A methionine on a loop, beside strands bearing a tyrosine and a lysine, marks this site on the T9SS type A sorting domain-containing protein from an Ignavibacteria bacterium. The binder is a nanobody, numbered sequentially along its chain. All structures and outcomes here come from a structural model and remain unverified predictions.

Target sequence: MIGTPDNFSLTQNYPNPFNPSTKISYSIPSEGKVSLSIFDMTGKEVKSLVNSVQTAGYYSVSFDGSSLASGVYYYRVTVTGQNNFVATRKMLLVK

Starting binder: QVQLQESGGGLVQAGGSLRLSCAASGRTFSIDIMAWFRQTPGKEREFVAAIDLDYGITLYADSVKGRLTISRGNAKNTVSLQMNVLKPDDTAVYYCAAMDAERPPTYVYWGQGTQVTVSS

Computed backbone of the complex, before any changes:
Amino acid sequence: MIGTPDNFSLTQNYPNPFNPSTKISYSIPSEGKVSLSIFDMTGKEVKSLVNSVQTAGYYSVSFDGSSLASGVYYYRVTVTGQNNFVATRKMLLVK
Amino acid sequence: QVQLQESGGGLVQAGGSLRLSCAASGRTFSIDIMAWFRQTPGKEREFVAAIDLDYGITLYADSVKGRLTISRGNAKNTVSLQMNVLKPDDTAVYYCAAMDAERPPTYVYWGQGTQVTVSS
């Protein structure tokens, strides 16, 4: 990626629907503690993809749903730092 | 914001059926998933069933699979729980719950609950 992001973002995963893998992309404009997790329809966390301090930048993380049932899932990014950000999006696993 | 109203609870003999309904009102465009939970005295609430309002995809707890069916109702932002072959163990307060599309995966809206009692 070229340059540092101006804004936080969480974009729609691609591909969506997915089988069994997809990519989740986000951006952070300043350093922060990042948590990226996957949740099912009961609200239970089923996977933690990122849990670390990250510098400003654009990020893309692969998610493999091969061990999960087809259905609706959510991914949430939380960034804590100089500025805070929380975003959640829905994705559809179709095997 | 969003209010949930359950109906349809009551007393039924073992082996019988009940249909519970839940209607959402207020800022309902933000609701993504509706679900049923149940609670017996002295125990934590347990998940029963959920349905995604956009796709109609359902999820069931193992303990109720094949006996209980969640579906979207005829009225907008309404879900029902068809309860068949009821057992005394199904006796509980049943709560309707909903996820806010902007705050998933948390169920943030809850009804007051409706009592289901299954006698032997």

In the starting design, the binder's CDR1 and CDR2 gather around the target's Lys90, with Asp32, Asp52 and Asp54 forming salt bridges. CDR3 reaches across the target's Tyr74 and out to the Met41 loop. Each mutant is made from the incumbent, the best design so far, and compared with it.

## Mutant 1: Positions 55, 57 and 59

Due to Y55G, I57L and L59Y in CDR2, the predicted interaction is severely undermined. The binder's Tyr55 lies against the target's Lys90 and Leu92, whereas glycine makes no lasting contact. Leu57 trades the target's Val72 for Gly71 and Leu92, and Tyr59 keeps Met41 while adding Thr42. The binder's Asp54 also loses its salt bridge. Removing the ring may matter, but the edits cannot be judged separately.

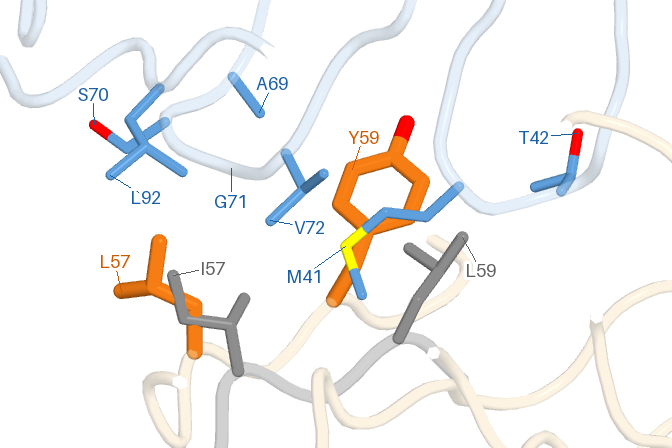
L59Y and I57L near the target's Met41, Thr42, Val72 and Leu92, with old side chains gray, new ones orange and target residues blue. These views use one predicted model apiece and draw its polar contacts as dashes; the discussion ignores those that don't recur across predictions.

## Mutant 2: Position 52

D52F in the binder is expected to lower affinity for the target sharply. Phenylalanine touches the target's Val72 and Lys90 but cannot form the aspartate's salt bridge. The binder's Asp32, Asp54 and Tyr55 also lose contacts with Lys90, suggesting that the ring crowds its neighbours.

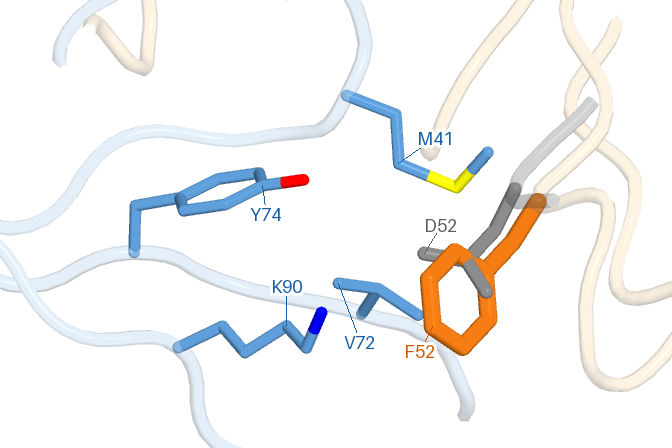
D52F beside the target's Val72, Tyr74 and Lys90.

## Mutant 3: Position 99

M99R, in CDR3, is predicted to make the nanobody bind the target worse. Arginine still rests against the target's Tyr74, as methionine does. However, the binder's Asp32 lets go of Lys90, and its Pro104 loses a backbone hydrogen bond to Thr88. A charged group may sit poorly where a nonpolar chain meets the aromatic ring.

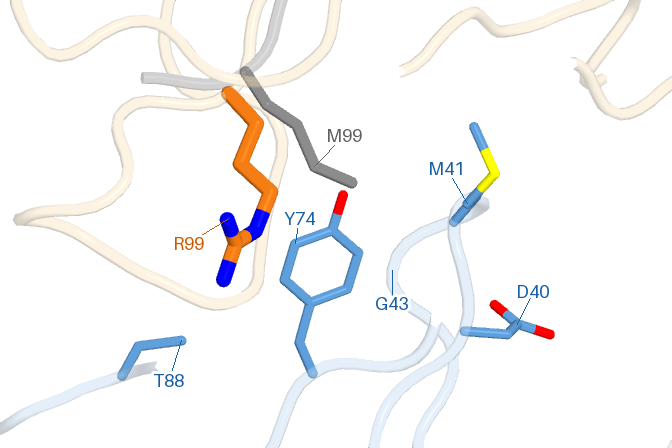
M99R near the target's Asp40, Met41 and Tyr74.

## Mutant 4: Position 52

With D52A, the binder is predicted to perform like the incumbent. Alanine gives up the salt bridge to the target's Lys90 and only grazes Met41 and Val72. The binder's Asp32 and Asp54 keep their bridges and may compensate. The charge is dispensable in this background, which points to bulk as the trouble with phenylalanine.

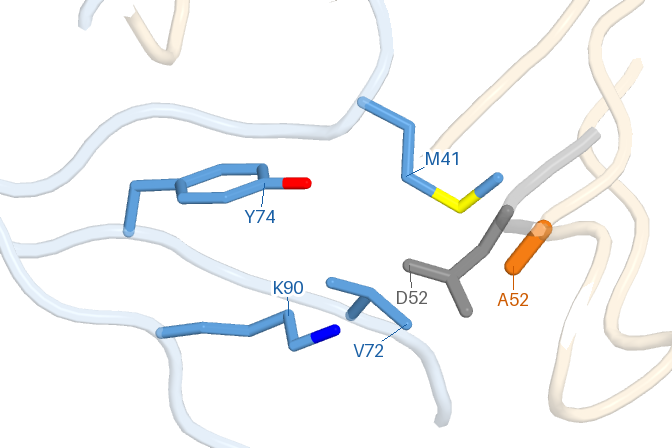
D52A beside the target's Met41, Val72 and Lys90.

## Mutant 5: Position 55

After Y55R, the modelled interaction is about as strong as before. Arginine keeps the tyrosine's contact with the target's Leu92 but not with Lys90, and the binder's Asp54 loses its salt bridge. Arginine's long hydrocarbon stem may stand in for part of the ring. The incumbent stays.

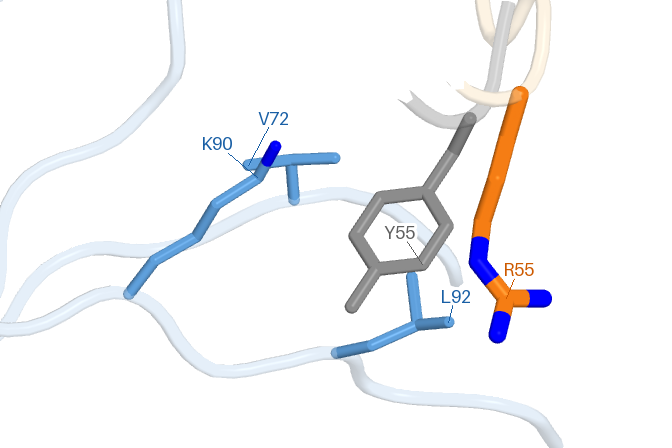
Y55R near the target's Val72, Lys90 and Leu92.

## Mutant 6: Position 99

M99V in the binder is expected to lower affinity for the target. Valine no longer holds the target's Tyr74, and the binder's Pro104 loses its hydrogen bond to Thr88, although Ile57 gains Leu92. Being nonpolar seems insufficient here, since the short, branched side chain lacks methionine's reach.

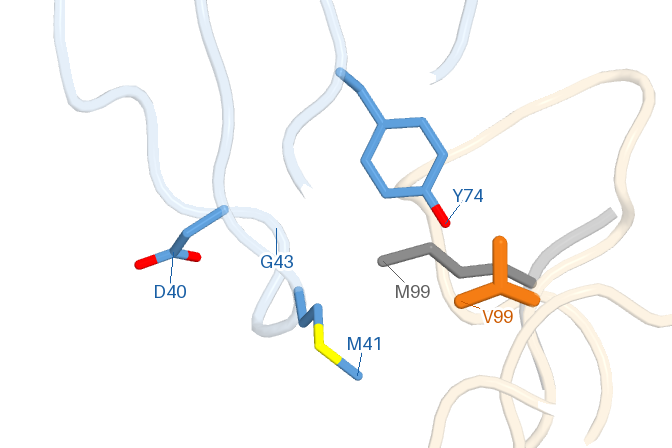
M99V near the target's Met41 and Tyr74.

## Mutant 7: Positions 50, 52 and 55

A50T, D52R and Y55W are predicted to make the nanobody bind the target far worse. The model cannot place this mutant reliably, so its contacts are unknown. All three edits enlarge CDR2 side chains, and the binder's Arg52 puts a positive charge where aspartate pairs with the target's Lys90. Crowding and repulsion are both plausible.

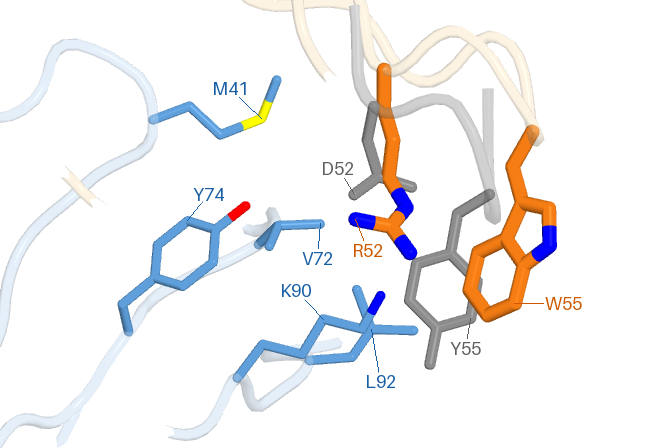
D52R and Y55W with the target's Val72, Tyr74, Lys90 and Leu92.

## Mutant 8: Position 99

Carrying M99N, the binder is predicted to underperform the incumbent. Asparagine, short and polar, has no steady hold on the target's Tyr74, and the binder's Pro104 again loses its bond to Thr88. Taken with arginine and valine, this suggests that the position needs both length and nonpolar character.

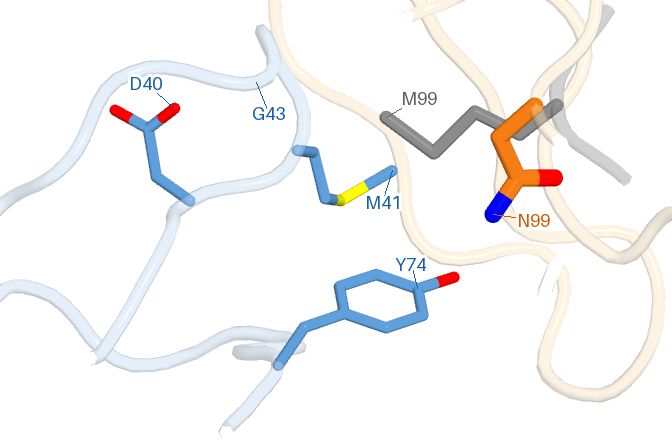
M99N near the target's Asp40, Met41 and Tyr74.

## Mutant 9: Positions 33, 50 and 57

Due to I33A, A50G and I57V, the predicted interaction is reinforced, and this mutant becomes the incumbent. In CDR1, Ala33 merely brushes the target's Tyr74, where isoleucine presses against both it and Met41. In CDR2, Gly50 stays at the fringe of the target's Met41, while Val57 keeps Val72 and adds Gly71. Smaller side chains may let the loops settle better, but the contacts do not clearly explain the gain or assign it to one edit.

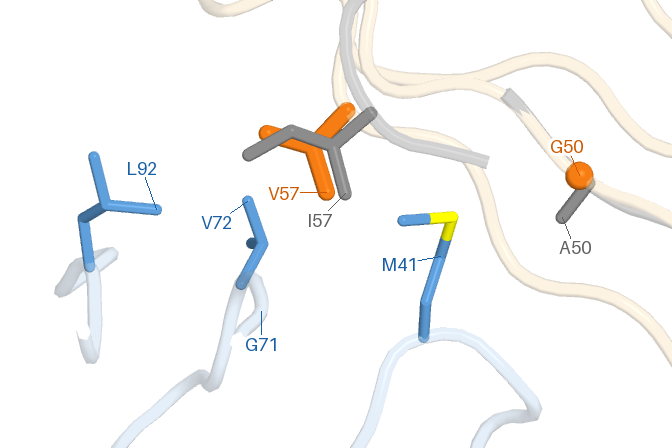
I57V and A50G near the target's Met41, Gly71 and Val72.

## Mutant 10: Positions 52, 59 and 107

D52S, L59E and Y107P in the binder are expected to lower affinity for the target drastically. No dependable pose emerges. The edits remove the aspartate paired with the target's Lys90, put a charge in place of the leucine against Met41 and Thr42, and delete the CDR3 tyrosine that hydrogen-bonds to the Met41 backbone. Any of these could contribute.

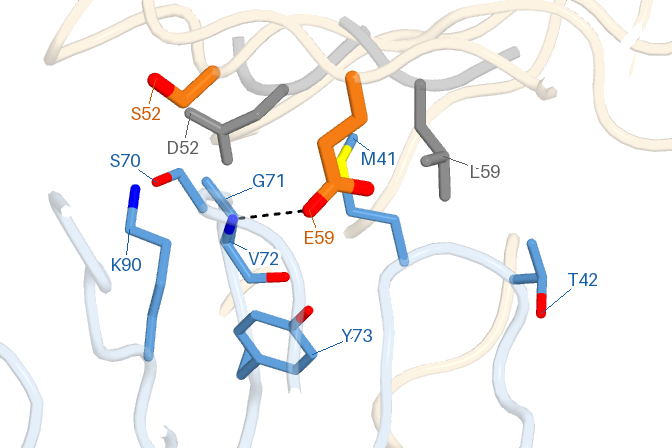
L59E and D52S with the target's Met41, Thr42, Val72 and Lys90.

## Mutant 11: Position 104

P104K, in CDR3, is predicted to make the nanobody bind the target better, and it is carried forward. The incumbent's proline contacts the target's Tyr74 and Thr88, with a backbone hydrogen bond to Arg76, while lysine only skims Arg76. Elsewhere, the binder's Asp52 takes over from Asp32 in hydrogen-bonding to Tyr74, and its Tyr55 gains Val72. The benefit may come from the interface resettling, since lysine itself adds little contact.

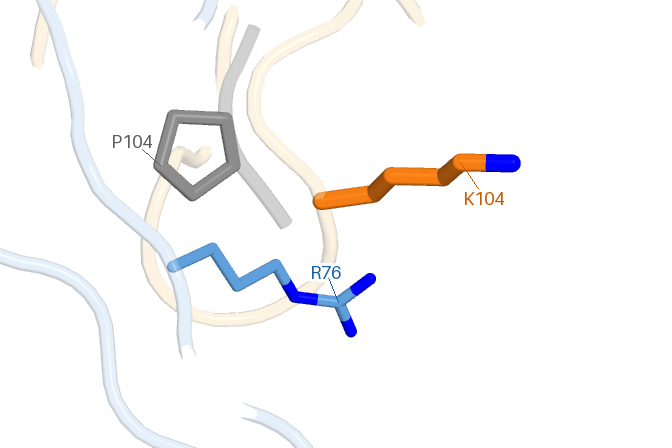
P104K near the target's Arg76, with the old binder laid onto the new pose.

## Mutant 12: Position 32

With D32S in CDR1, the binder is predicted to match the incumbent, which stays. Serine loses the salt bridge to the target's Lys90 and only lightly touches that residue and Tyr74. The binder's Asp52 and Asp54 still pair with the lysine, so the charge at 32 appears redundant.

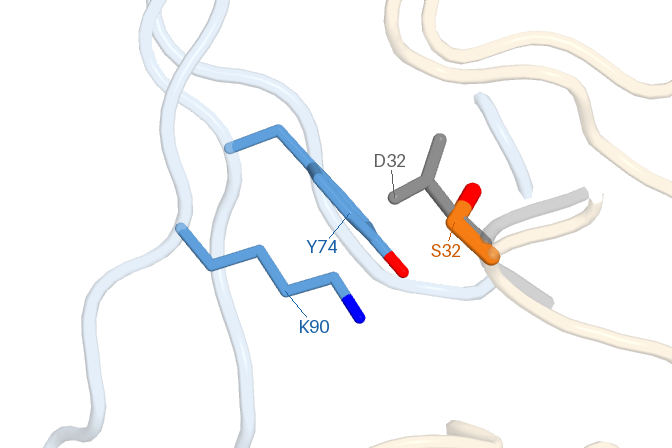
D32S beside the target's Tyr74 and Lys90.

## Mutant 13: Position 107

Due to Y107G, the predicted interaction is badly undermined. The binder's tyrosine hydrogen-bonds to the backbone of the target's Met41 and leans on Thr42, and glycine does neither. The binder's Asp52 and Met99 also lose contacts with Tyr74, and Tyr55 leaves Val72. Such scattered losses suggest that Tyr107 anchors the whole pose.

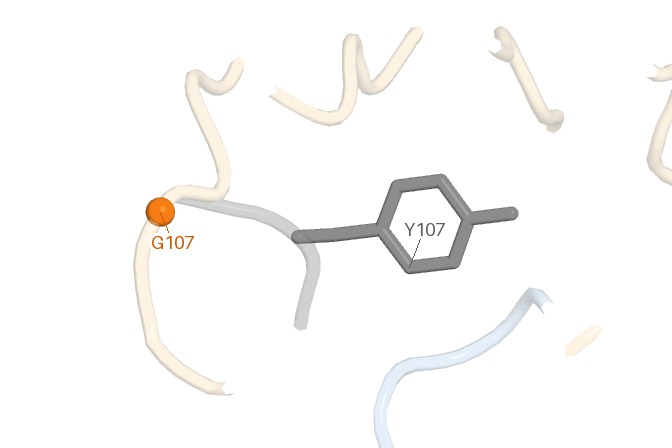
Y107G, with the old binder laid onto the new pose and no target residue close enough to be drawn.

## Mutant 14: Position 52

D52G in the binder is expected to lower affinity for the target. By now the aspartate touches the target's Met41 and Val72, hydrogen-bonds to Tyr74 and pairs with Lys90. Glycine retains only a faint contact with Met41. Alanine is tolerated in the starting design, so the cost may reflect the aspartate's expanded role or glycine's flexibility.

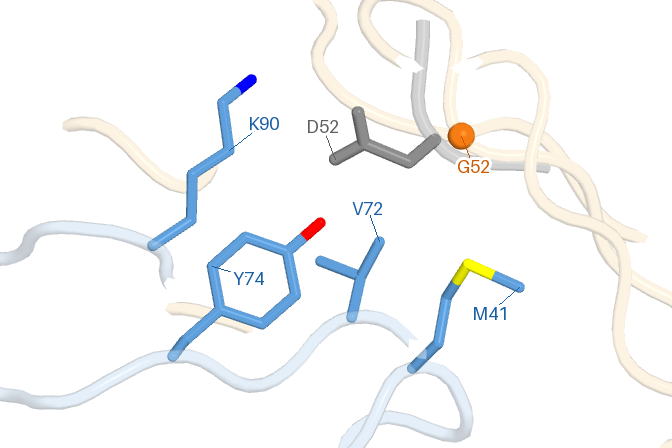
D52G beside the target's Met41, Val72, Tyr74 and Lys90.

## Mutant 15: Positions 33, 57 and 104

A33I, V57I and K104L are predicted to make the nanobody bind the target worse. Each adds contact: the binder's Ile33 with the target's Met41 and Tyr74, Ile57 with Leu92, and Leu104 with Tyr74 and Thr88. Yet the binder's Asp52 loses its hydrogen bond to Tyr74, and Tyr55 loses both Val72 and a hydrogen bond to Asn16. Added nonpolar bulk may displace better interactions, though no edit is isolated.

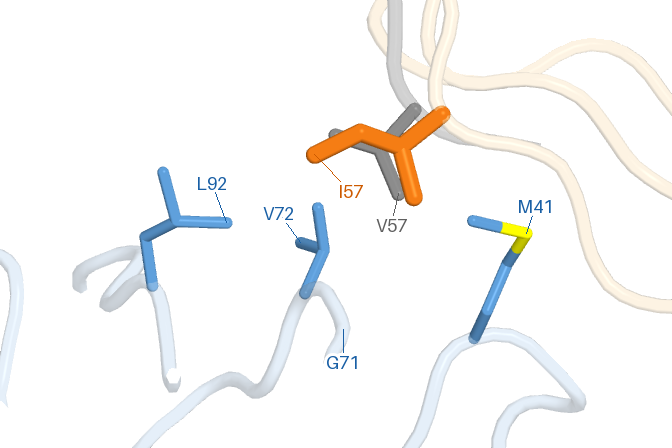
V57I near the target's Gly71, Val72 and Leu92.

## Mutant 16: Position 107

With Y107Q, the binder is predicted to underperform the incumbent by a wide margin. The model finds no trustworthy placement for it. Glutamine can donate a hydrogen bond, but it probably lacks the reach and rigid ring with which tyrosine meets the target's Met41 backbone and Thr42.

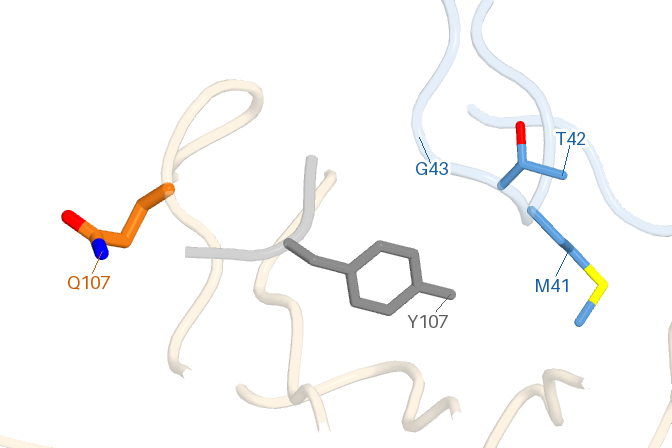
Y107Q by the target's Met41, Thr42 and Gly43, with the mutant laid onto the earlier design's pose.

## Mutant 17: Position 32

Due to D32A, the predicted interaction is reinforced, and the edit is kept. The salt bridge to the target's Lys90 gives way to a hydrogen bond involving the backbone. The binder's Lys104 gains the target's Phe39, while Ala101 leaves Tyr74. Serine sheds the same charge without benefit, so the gain may depend on the backbone bond that appears with alanine.

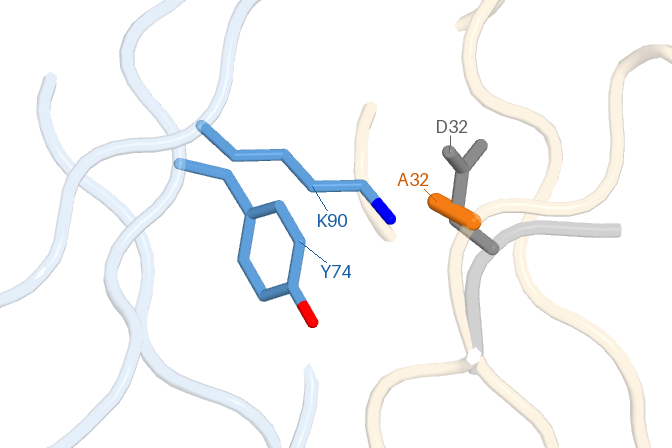
D32A beside the target's Tyr74 and Lys90.

## What the target wants

The best design is mutant 17, carrying D32A, I33A, A50G, I57V and P104K. Its interface is modelled with confidence, and it is predicted to bind far better than the start.

Final binder: QVQLQESGGGLVQAGGSLRLSCAASGRTFSIAAMAWFRQTPGKEREFVAGIDLDYGVTLYADSVKGRLTISRGNAKNTVSLQMNVLKPDDTAVYYCAAMDAERKPTYVYWGQGTQVTVSS

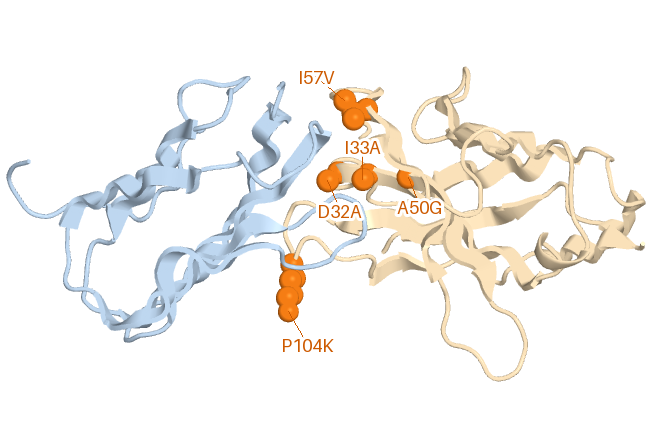
The final complex, with the target pale blue, the binder pale orange and side chains that differ from the start as orange spheres.

The predictions favor keeping the binder's Tyr107 against the target's Met41 backbone and Thr42, and a long, nonpolar Met99 against Met41 and Tyr74. The binder's Phe47 and Leu59 also contact that loop, and Pro105 meets the target's Phe39, Tyr74, Arg76 and Thr88, though none is tested alone. At binder position 104, lysine is preferred to proline.

Around the target's Lys90, the favored arrangement is the binder's Asp52 and Asp54 for charge, Ala32 for a backbone hydrogen bond, and Tyr55 lying across Val72, Lys90 and Leu92, although arginine is tolerated at 55. Small side chains at binder positions 33, 50 and 57 are favored as a group.

The predictions argue against replacing the binder's Tyr107, shortening or charging position 99, and putting a bulky ring or glycine at 52. They also discourage adding nonpolar bulk merely to touch more of the target.